Reading a helical face: which changes help a small binder hold a HEPN domain protein?

How does a small protein hold a surface that is greasy in the middle and charged around the edge? The target is a HEPN domain protein from Methanococcus voltae, and its site offers aromatic and aliphatic side chains flanked by acids, with histidines and a lysine to one side. A binder needs hydrophobic groups that fit the middle, positive charges that meet the acids, and no buried polar group left without a partner.

Target sequence: MMFMITNYFDNEKELNYKLRKYKREKVIGKFSNAKTLVGAHIEKTNHNLEFVNHLMEDEDSEFNDWKITGLYYAVYHASLALVCLKGYISKNHTATLLFLIKYYSDKLNSDDIYFIDELALNKEDLLFYADLKAERQKASYSTTLNFSNKTVEELRFKSLEYINKVEEIIENSKKVSNNLIK

Starting binder, 64 residues: SLREQQRRRLALLARLRELLREARALSSSGSGSSEAESRRRAVKSEIRRVAREYAQYFFEPDGQ

Modelled complex:
């Protein structure tokens, strides 16, 4: 049976079981100062977008692997910022996505989670082939490494949409806190 | 230090920009000789090395 992480939107019992396991294993943990890390993660998001923007000045598709990898880490750090906003730390990709499904389903939908997972798969494939090319000079992977510039532009646009949504969630959290203080 | 990390990051980005400009200039010359192609390949290999170095230091979360 093919499993997709977005299936957890419809299976709360299994979601809770997996998150409890991650908490026991300390892959996800409460951390009293986690909220102080939100800004640091957004800064890393911006640093990765800056790296991608430098590569985008060149239309050579040979570096599309690095563009996609940079986009993934920009999106991943934005996701970690949301985990930290809830007072938690997460140590891996899967735990982070399950956390988002559990605690942000009112603001993030299955397309958002699918996109992050899609970026991760594309990044892993590209890094694997790039390492083979660097060490072996020739590997049978050219069709996989040659994502079109159009595809990269689409992934970049979706990444920016997601990051904007994350920044809105963070900003709205500040507004709620300020209103409660009044 | 955060200042040293910022200097290193900016230096890598500046180097990356220079290499990308050089690669573009070599493609625009259009010579097509084996020497020109060899130089273009060397520049692109250096781009990959700089990108890998950036990734090693600035992609992953701290304390992973």
């Amino acid at each position: 049976m093919m499993f997709m992480i977005t299936n957890y939107f419809d299976n709360e019992k299994e979601l809770n079981y997996k998150l409890r396991k991650y908490k026991r294993e300390k892959v996800i943990g409460k951390f009293s100062n986690a909220k102080t890390l939100v800004g640091a993660h957004i800064e890393k998001t911006n640093h990765n977008l800056e790296f991608v923007n430098h590569l985008m000045e060149d239309e050579d598709s040979e570096f599309n692997d690095w563009k996609i990898t940079g986009l993934y880490y920009a999106v991943y750090h934005a996701s970690l910022a949301l985990v930290c906003l809830k007072g938690y730390i997460s140590k891996n990709h899967t735990a982070t996505l399950l956390f988002l499904i559990k605690y942000y389903s009112d603001k993030l939908n299955s397309d958002d989670i699918y996109f992050i997972d899609e970026l991760a798969l594309n990044k892993e494939d590209l890094l694997f082939y790039a390492d083979l090319k660097a060490e072996r000079q020739k590997a049978s992977y050219s069709t996989t490494l040659n994502f079109s510039n159009k595809t990269v532009e689409e992934l970049r646009f979706k990444s920016l949409e997601y990051i904007n949504k994350v920044e809105e969630i963070i900003e709205n959290s500040k507004k709620v806190s300020n209103n409660l203080i009044k | 230090s955060l200042r040293e990390q910022q200097r290193r990051r900016l230096a890598l980005l500046a180097r990356l920009r220079e290499l990308l400009r050089e690669a573009r200039a070599l493609s625009s010359s259009g010579s097509g000789s084996s020497e020109a192609e060899s130089r273009r390949r060397a520049v692109k290999s250096e781009i990959r090395r700089v990108a890998r170095e950036y990734a090693q230091y600035f992609f992953e979360p701290d304390g992973q």

Everything here, structures and binding outcomes alike, comes from computation; nothing was measured in a laboratory.

The starting binder is two helices joined by a flexible linker. On helix 1, Arg9 pairs with the target's Glu50, while Leu13, Leu16 and Leu20 lie along the target's Phe51, His54 and Leu55. On helix 2, the binder's Lys44 pairs with the target's Asp60 and Glu62, and Ala51 and Ala55 sit close to the target's Trp66. Near the end of that helix, Phe59 reaches into the greasy middle. This binder is the first parent, and each mutant is compared with the parent of the moment.

What happens when R41M and F59A are made together? Arg41, on helix 2, has no steady target contact. Phe59 lies against the target's Asn48, Phe51, Trp66, Thr69, Gly70 and Tyr73, and its backbone hydrogen-bonds to His77. The mutant is less likely to bind, by the model, so the parent stays. Met41 still touches nothing, while Ala59 keeps the backbone bond but only Tyr73 of the packing. The likely reason is lost hydrophobic contact: alanine is too small to replace the ring.

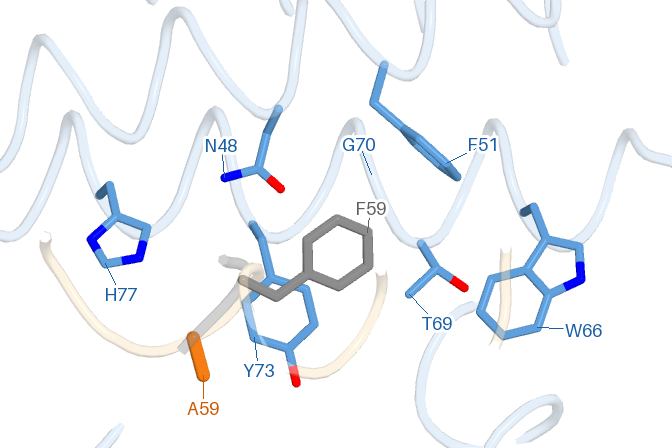
F59A in close-up, with the old side chain in gray, the new one in orange and the target's residues, among them Phe51, Trp66, Tyr73 and His77, in blue. Here and below, any dashes link polar atoms that lie close in one sampled model; a bond that most other predictions lack is treated as absent in the text.

Suppose instead that the same phenylalanine becomes isoleucine and its neighbor changes too: F58M with F59I. Phe58 only grazes the target's Lys44 and Asn48, and Phe59 does the work just described. Does the pair help? Predicted binding is stronger, and this mutant becomes the parent. Met58 now lies against Asn48, Phe51, Trp66, Gly70 and Tyr73, with backbone hydrogen bonds to Asn48 and His77; Ile59 keeps Tyr73 and its own backbone bond to His77. It seems that methionine, long and flexible, takes over much of the greasy contact, though the two changes are not tested apart.

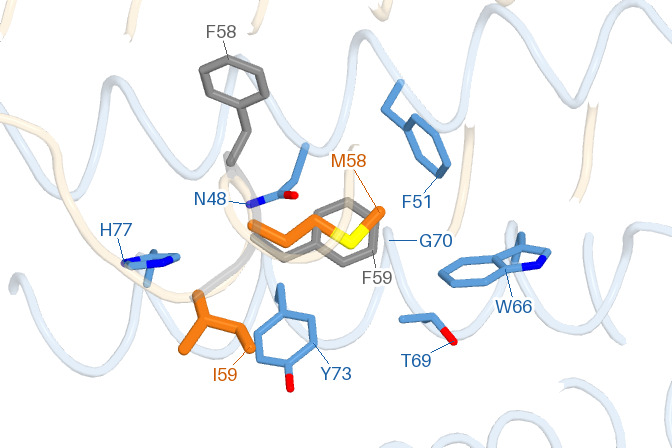
F58M and F59I in close-up, with the target's Asn48, Phe51, Trp66, Thr69, Gly70, Tyr73 and His77.

Does a tyrosine hydroxyl matter if only the backbone of its residue touches the target? The changes are S27K, at the end of helix 1 with no steady contact, and Y57F, on helix 2, where the backbone of Tyr57 hydrogen-bonds to the target's Lys44. Predicted binding is about the same, and the parent stays. Lys27 finds no steady partner, and Phe57 keeps the backbone bond. Since that bond doesn't use the side chain, losing the hydroxyl plausibly costs little.

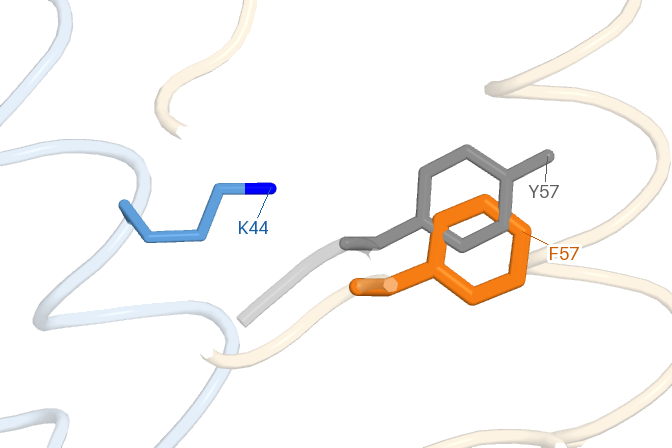
Y57F in close-up, with the target's Lys44.

Now Y57F returns with two changes in the loop after helix 2, E60F and P61L. Glu60, like Tyr57, offers the target's Lys44 a backbone hydrogen bond, and Pro61 rests against the target's His41. What should three more hydrophobic side chains do here? The mutant is predicted to bind more strongly, and it becomes the parent. Both backbone bonds to Lys44 survive, and Leu61 now reaches Ala40 as well as His41. Y57F made little difference in the previous mutant, so the gain probably comes from E60F, P61L or both; the added greasy contact of Leu61 is one plausible source.

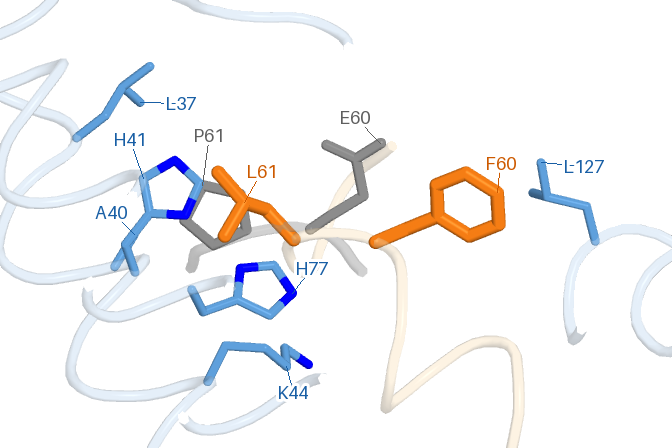
E60F and P61L in close-up, with the target's Leu37, Ala40, His41, Lys44, His77 and Leu127.

Can a change that keeps the charge, at a residue that touches nothing, still matter? S27K is combined with E53D, on helix 2; neither Ser27 nor Glu53 has a steady target contact. By the model, this mutant is far less likely to bind, and the parent stays. Lys27 only brushes the target's Glu59 and Asp60, and Asp53 touches nothing, yet the whole binder moves: Phe57 loses its backbone bond to Lys44, and Met58 loses Asn48. S27K was harmless beside Y57F, so suspicion falls on E53D, but the contacts don't show how it would act.

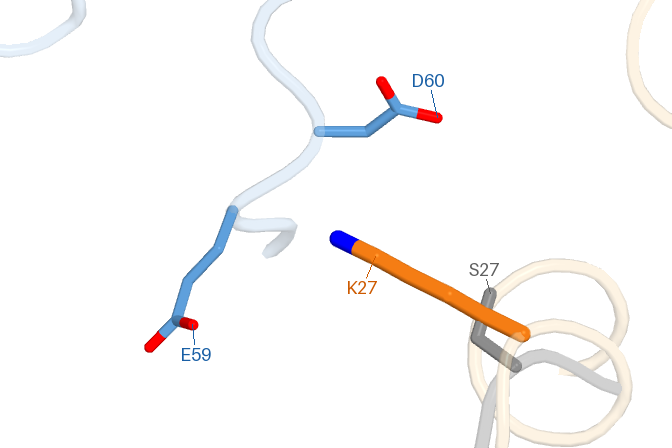
S27K in close-up, with the target's Glu59 and Asp60.

What if S27K comes instead with S34A and R40M, both on helix 2? None of the three parent residues has a steady target contact. Predicted binding hardly moves, and the parent is kept. Lys27 grazes Asp60, while Ala34 and Met40 touch nothing. Elsewhere, Arg24 loses its side-chain hydrogen bond to the backbone of the target's Glu57, apparently without much cost. Residues that face away from the target would be expected to tolerate such changes.

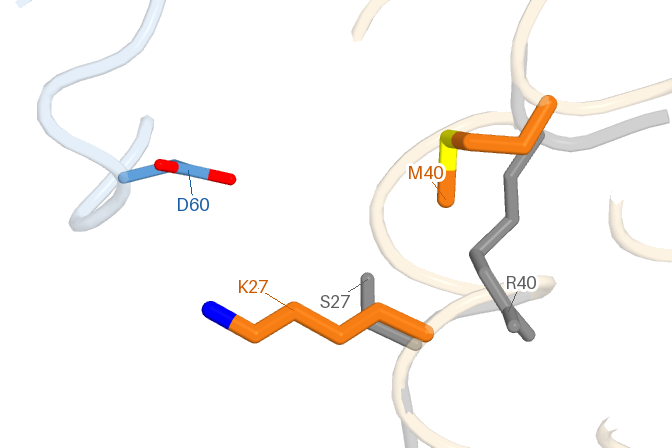
S27K and R40M in close-up, with the target's Asp60.

Is there room for more bulk where the two helices meet the greasy middle? L16F enlarges a helix 1 leucine that lies on the target's Phe51 and Leu55; A51T enlarges a helix 2 alanine that sits against Phe51 and Trp66. Binding is predicted to be far weaker, so the parent stands. The model settles on no reliable placement for this mutant, so its new contacts can't be read. Crowding is a reasonable guess, since both side chains grow, but neither change is isolated.

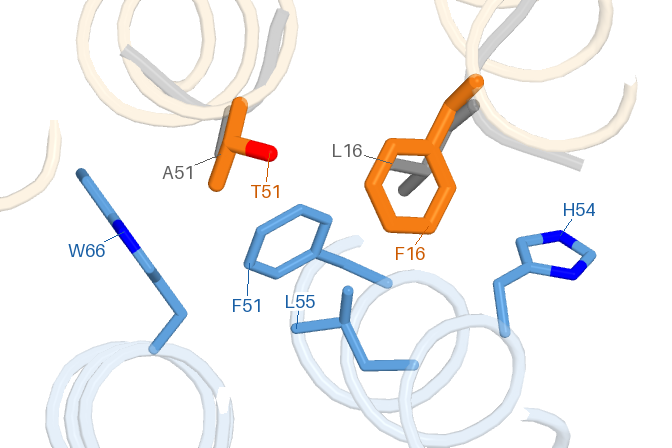
L16F and A51T in close-up, with the target's Phe51, His54, Leu55 and Trp66.

Next come R9Y and L16T, both on helix 1. Arg9 hydrogen-bonds to the target's His47, lies against it and forms a salt bridge with Glu50; Leu16 covers Phe51 and Leu55. Can tyrosine and threonine stand in? The model rates this mutant far less likely to bind, and the parent remains. Again there is no dependable placement to inspect. Tyrosine has no positive charge to offer Glu50, and threonine is smaller and more polar than leucine, so either change could hurt.

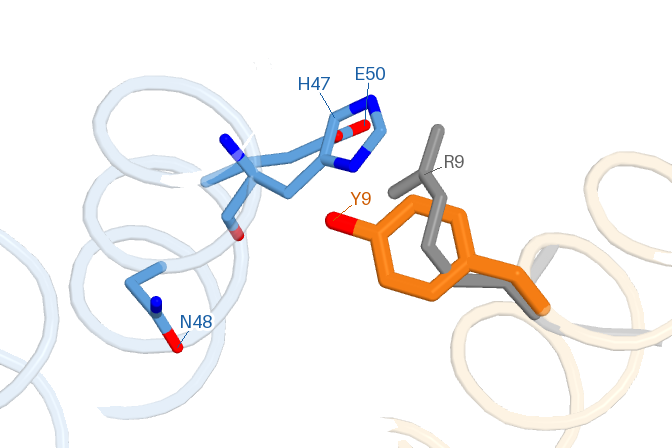
R9Y in close-up, with the mutant laid onto the parent's pose and the target's His47, Asn48 and Glu50 shown.

If a small residue near a greasy patch becomes a larger greasy one, is that a gain? A55L does this on helix 2, where Ala55 touches the target's Leu126. With it come S31D, in the linker, and S38A, on helix 2, at positions without steady contacts. Predicted binding is far weaker, and the parent is unchanged. Leu55 does gain contacts, with Phe51, Trp66 and Thr69 as well as Leu126, but the binder shifts and Leu13 loses Phe51. Perhaps the extra bulk pushes the helix out of place; the other two changes can't be excluded.

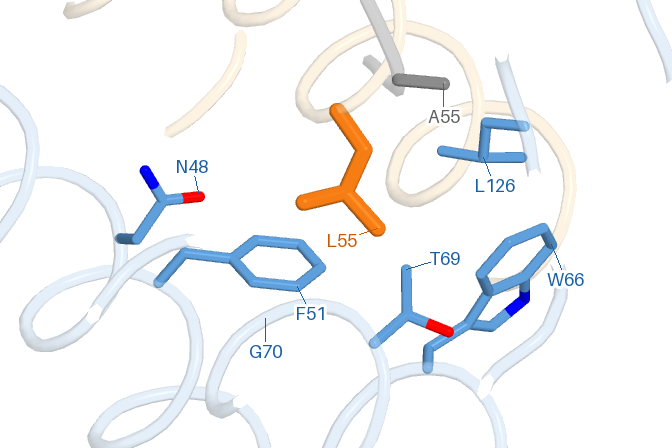
A55L in close-up, with the target's Asn48, Phe51, Trp66, Thr69, Gly70 and Leu126.

What about A11G on helix 1 and S45A on helix 2, where neither parent residue touches the target? Predicted binding is about the same, and the parent stays. The new residues touch nothing either. Glycine often loosens a helix, but no such cost appears here.

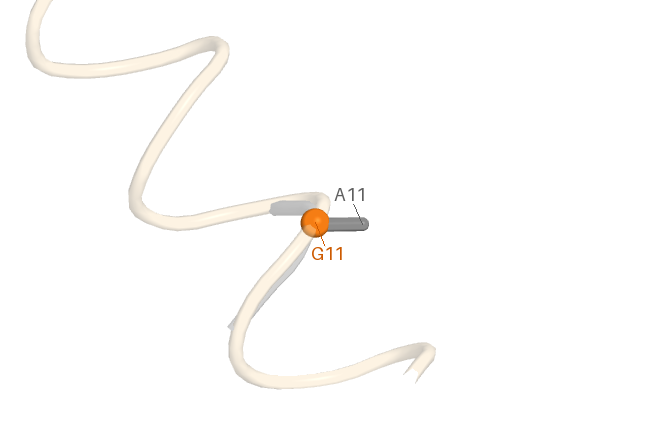
A11G in close-up, with no target residue close enough to be drawn.

Can aromatic contact replace charge at the edge of the site? On helix 2, Arg48 forms a salt bridge with the target's Asp65, hydrogen-bonds to the backbone of Glu62 and covers Phe63, while Arg52 lies against Trp66 and Tyr129. The changes are R48F and R52H. The prediction barely changes, and the parent is kept. Phe48 turns to Trp66, Leu126, Tyr129, Ala130 and Lys133; His52 keeps Trp66 and gains Ala130 and a hydrogen bond to Asp131. The new contacts seem to make up for the lost salt bridge.

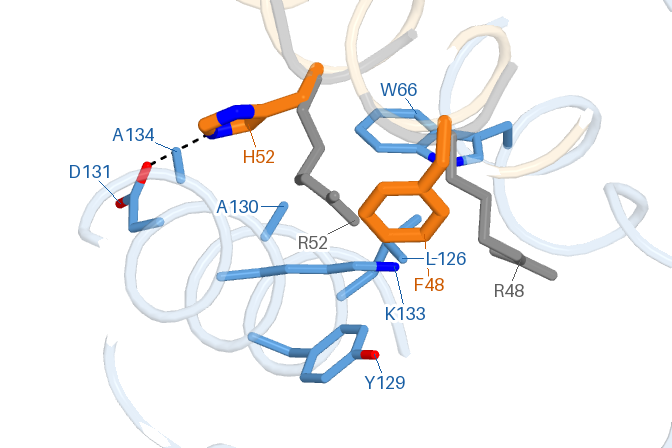
R48F and R52H in close-up, with the target's Trp66, Leu126, Tyr129, Ala130, Asp131, Lys133 and Ala134.

How much do three conservative-looking changes disturb? I47L alters a helix 2 residue that covers the target's Phe63; F57W and F60Y alter the two residues whose backbones hydrogen-bond to the target's Lys44. The mutant is predicted to bind far more weakly, and the parent stays. Leu47 only skims Asp58 and Phe63, both backbone bonds to Lys44 vanish, and as the binder shifts, Arg9 loses its salt bridge with Glu50. Tryptophan's greater bulk may be what dislodges the end of helix 2, but the three changes can't be separated.

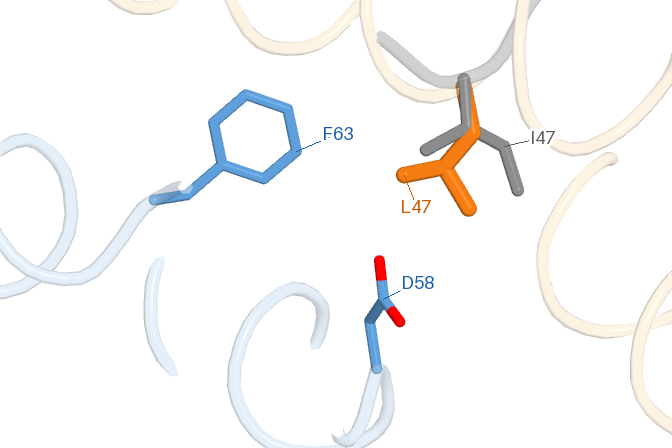
I47L in close-up, with the old binder laid onto the new pose and the target's Asp58 and Phe63 shown.

Would tryptophan, the largest greasy side chain, suit this surface? L20W replaces a helix 1 leucine that lies against the target's Leu55 and Asp58. I59W replaces the isoleucine that now touches Tyr73, Leu126 and Leu127 and keeps its backbone bond to His77. Predicted binding is much weaker, so the parent holds its place. No trustworthy placement emerges. Both changes add a great deal of bulk, which probably no longer fits, though which one matters more is unknown.

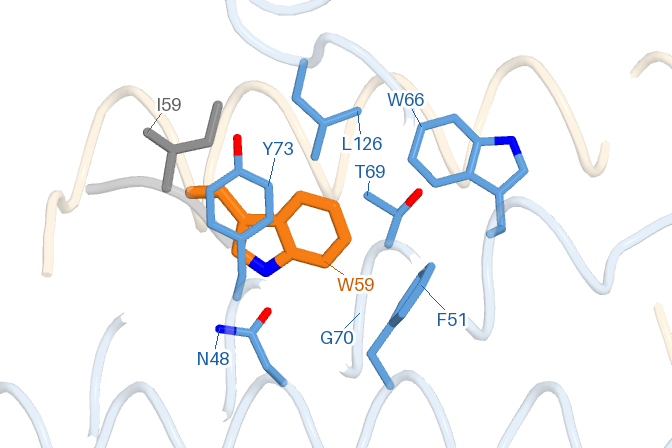
I59W in close-up, with the mutant laid onto the parent's pose and the target's Asn48, Phe51, Trp66, Thr69, Gly70, Tyr73 and Leu126 shown.

What if the greasy end of helix 2 receives a charge? I59E does that, alongside A51M, where Ala51 touches Phe51 and Trp66, and M58L, where Met58 lies among Asn48, Phe51, Trp66, Thr69, Tyr73 and Leu126. By the model, this mutant is far less likely to bind, and the parent stays. The placement is too uncertain to read. A negative charge facing Tyr73, Leu126 and Leu127 is the clearest liability, although the other two changes may contribute.

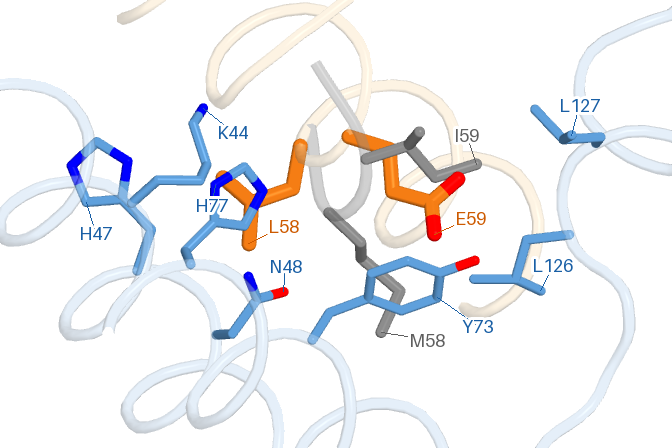
M58L and I59E in close-up, with the mutant laid onto the parent's pose and the target's Lys44, His47, Asn48, Tyr73, His77, Leu126 and Leu127 shown.

And if a positive charge beside acids is reversed? R48E does so next to the target's Glu62 and Asp65. R17I removes a helix 1 arginine that hydrogen-bonds to His54, and I47M alters the residue covering Phe63. Binding is predicted to weaken greatly, and the parent is retained. The model gives no dependable pose. Repulsion between Glu48 and the target's acids is a likely part of the reason, with the other two changes unresolved.

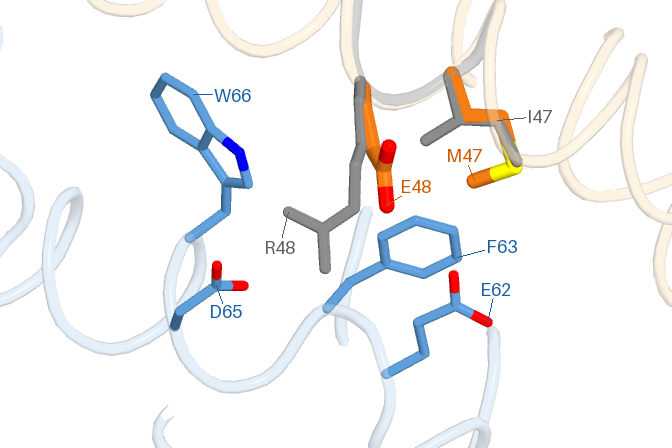
I47M and R48E in close-up, with the mutant laid onto the parent's pose and the target's Glu62, Phe63, Asp65 and Trp66 shown.

Can threonine, close to isoleucine in shape but more polar, serve at position 59? I59T is paired with R24A, which removes the side chain that hydrogen-bonds to the backbone of the target's Glu57. The mutant is much less likely to bind, by the model, and the parent stays. Ala24 touches nothing. Thr59 keeps Tyr73 but loses Leu126, Leu127 and the backbone bond to His77. Two earlier mutants lost the Arg24 bond with little predicted effect, so the poorer greasy contact at 59 is the likelier cause, though not a proven one.

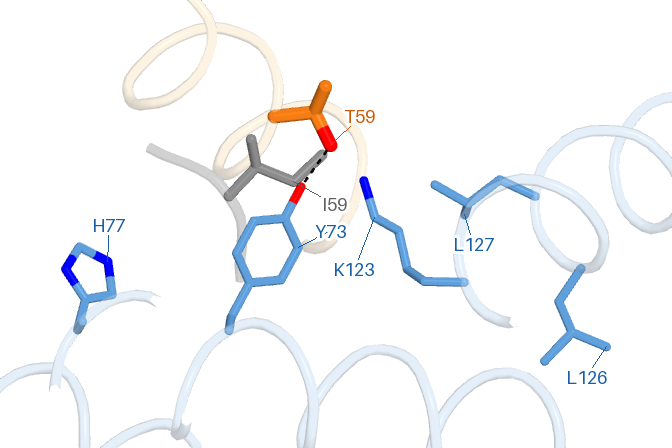
I59T in close-up, with the target's Tyr73, His77, Lys123, Leu126 and Leu127.

What does the loop lose if L61A and F60Y are made, along with L10I on helix 1? Leu61 lies against Ala40 and His41, Phe60 bonds to Lys44 through its backbone, and Leu10 only grazes Glu50. Predicted binding is far weaker, and the parent is kept. Tyr60 preserves the backbone bond, but Ala61 merely skims His41, Lys44 and His77, and the binder's Asp62 comes near the target's Glu43, a like charge. Alanine's small size probably costs contact here, but no single change can be blamed.

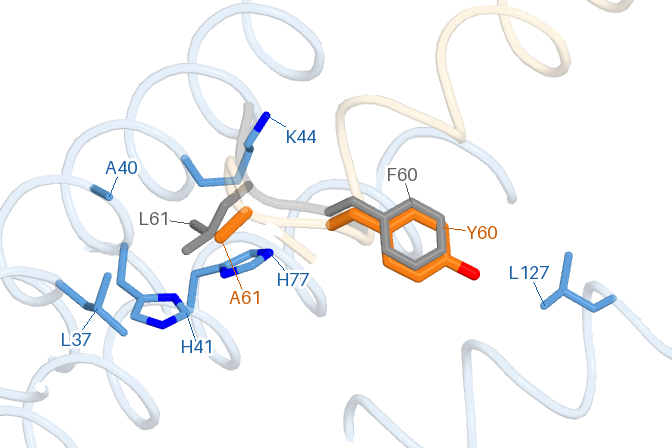
F60Y and L61A in close-up, with the target's Leu37, Ala40, His41, Lys44, His77 and Leu127.

The best design is therefore the parent that carries F58M, F59I, Y57F, E60F and P61L. It is predicted to bind far more strongly than the starting binder, and the model is confident of its interface.

Final binder: SLREQQRRRLALLARLRELLREARALSSSGSGSSEAESRRRAVKSEIRRVAREYAQFMIFLDGQ

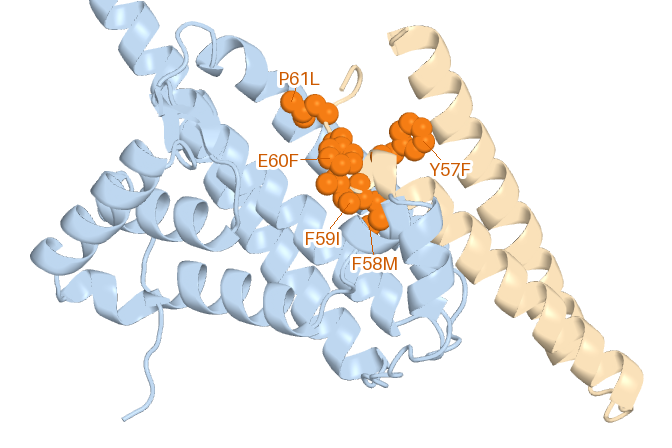
The whole final complex, with the target in pale blue, the binder in pale orange and the side chains that differ from the start as orange spheres.

What does this target want from a binder? The predictions favor a fitted greasy end on helix 2: methionine at 58 and isoleucine at 59, against the target's Phe51, Trp66, Tyr73, Leu126 and Leu127. At 59, alanine, threonine, glutamate and tryptophan all appear in weaker mutants, which argues for a mid-sized, uncharged, greasy side chain, although each came with other changes. In the loop, leucine at 61 looks better than proline or alanine, with the same caution.

Along the rest of the interface, the predictions favor leucine at 16 and 20, isoleucine at 47, and small alanines at 51 and 55; larger residues at 51 and 55 appear only in much weaker mutants. Arg9 suits Glu50, and the binder's Lys44 suits Asp60 and Glu62. Position 48 accepts arginine or, beside R52H, phenylalanine, but glutamate there faces the target's acids and is best avoided. Position 57 takes tyrosine or phenylalanine, since its backbone makes the contact. Positions 11, 27, 34, 40 and 45 seem free to vary, but Glu53 is a warning that a residue without contacts may still matter.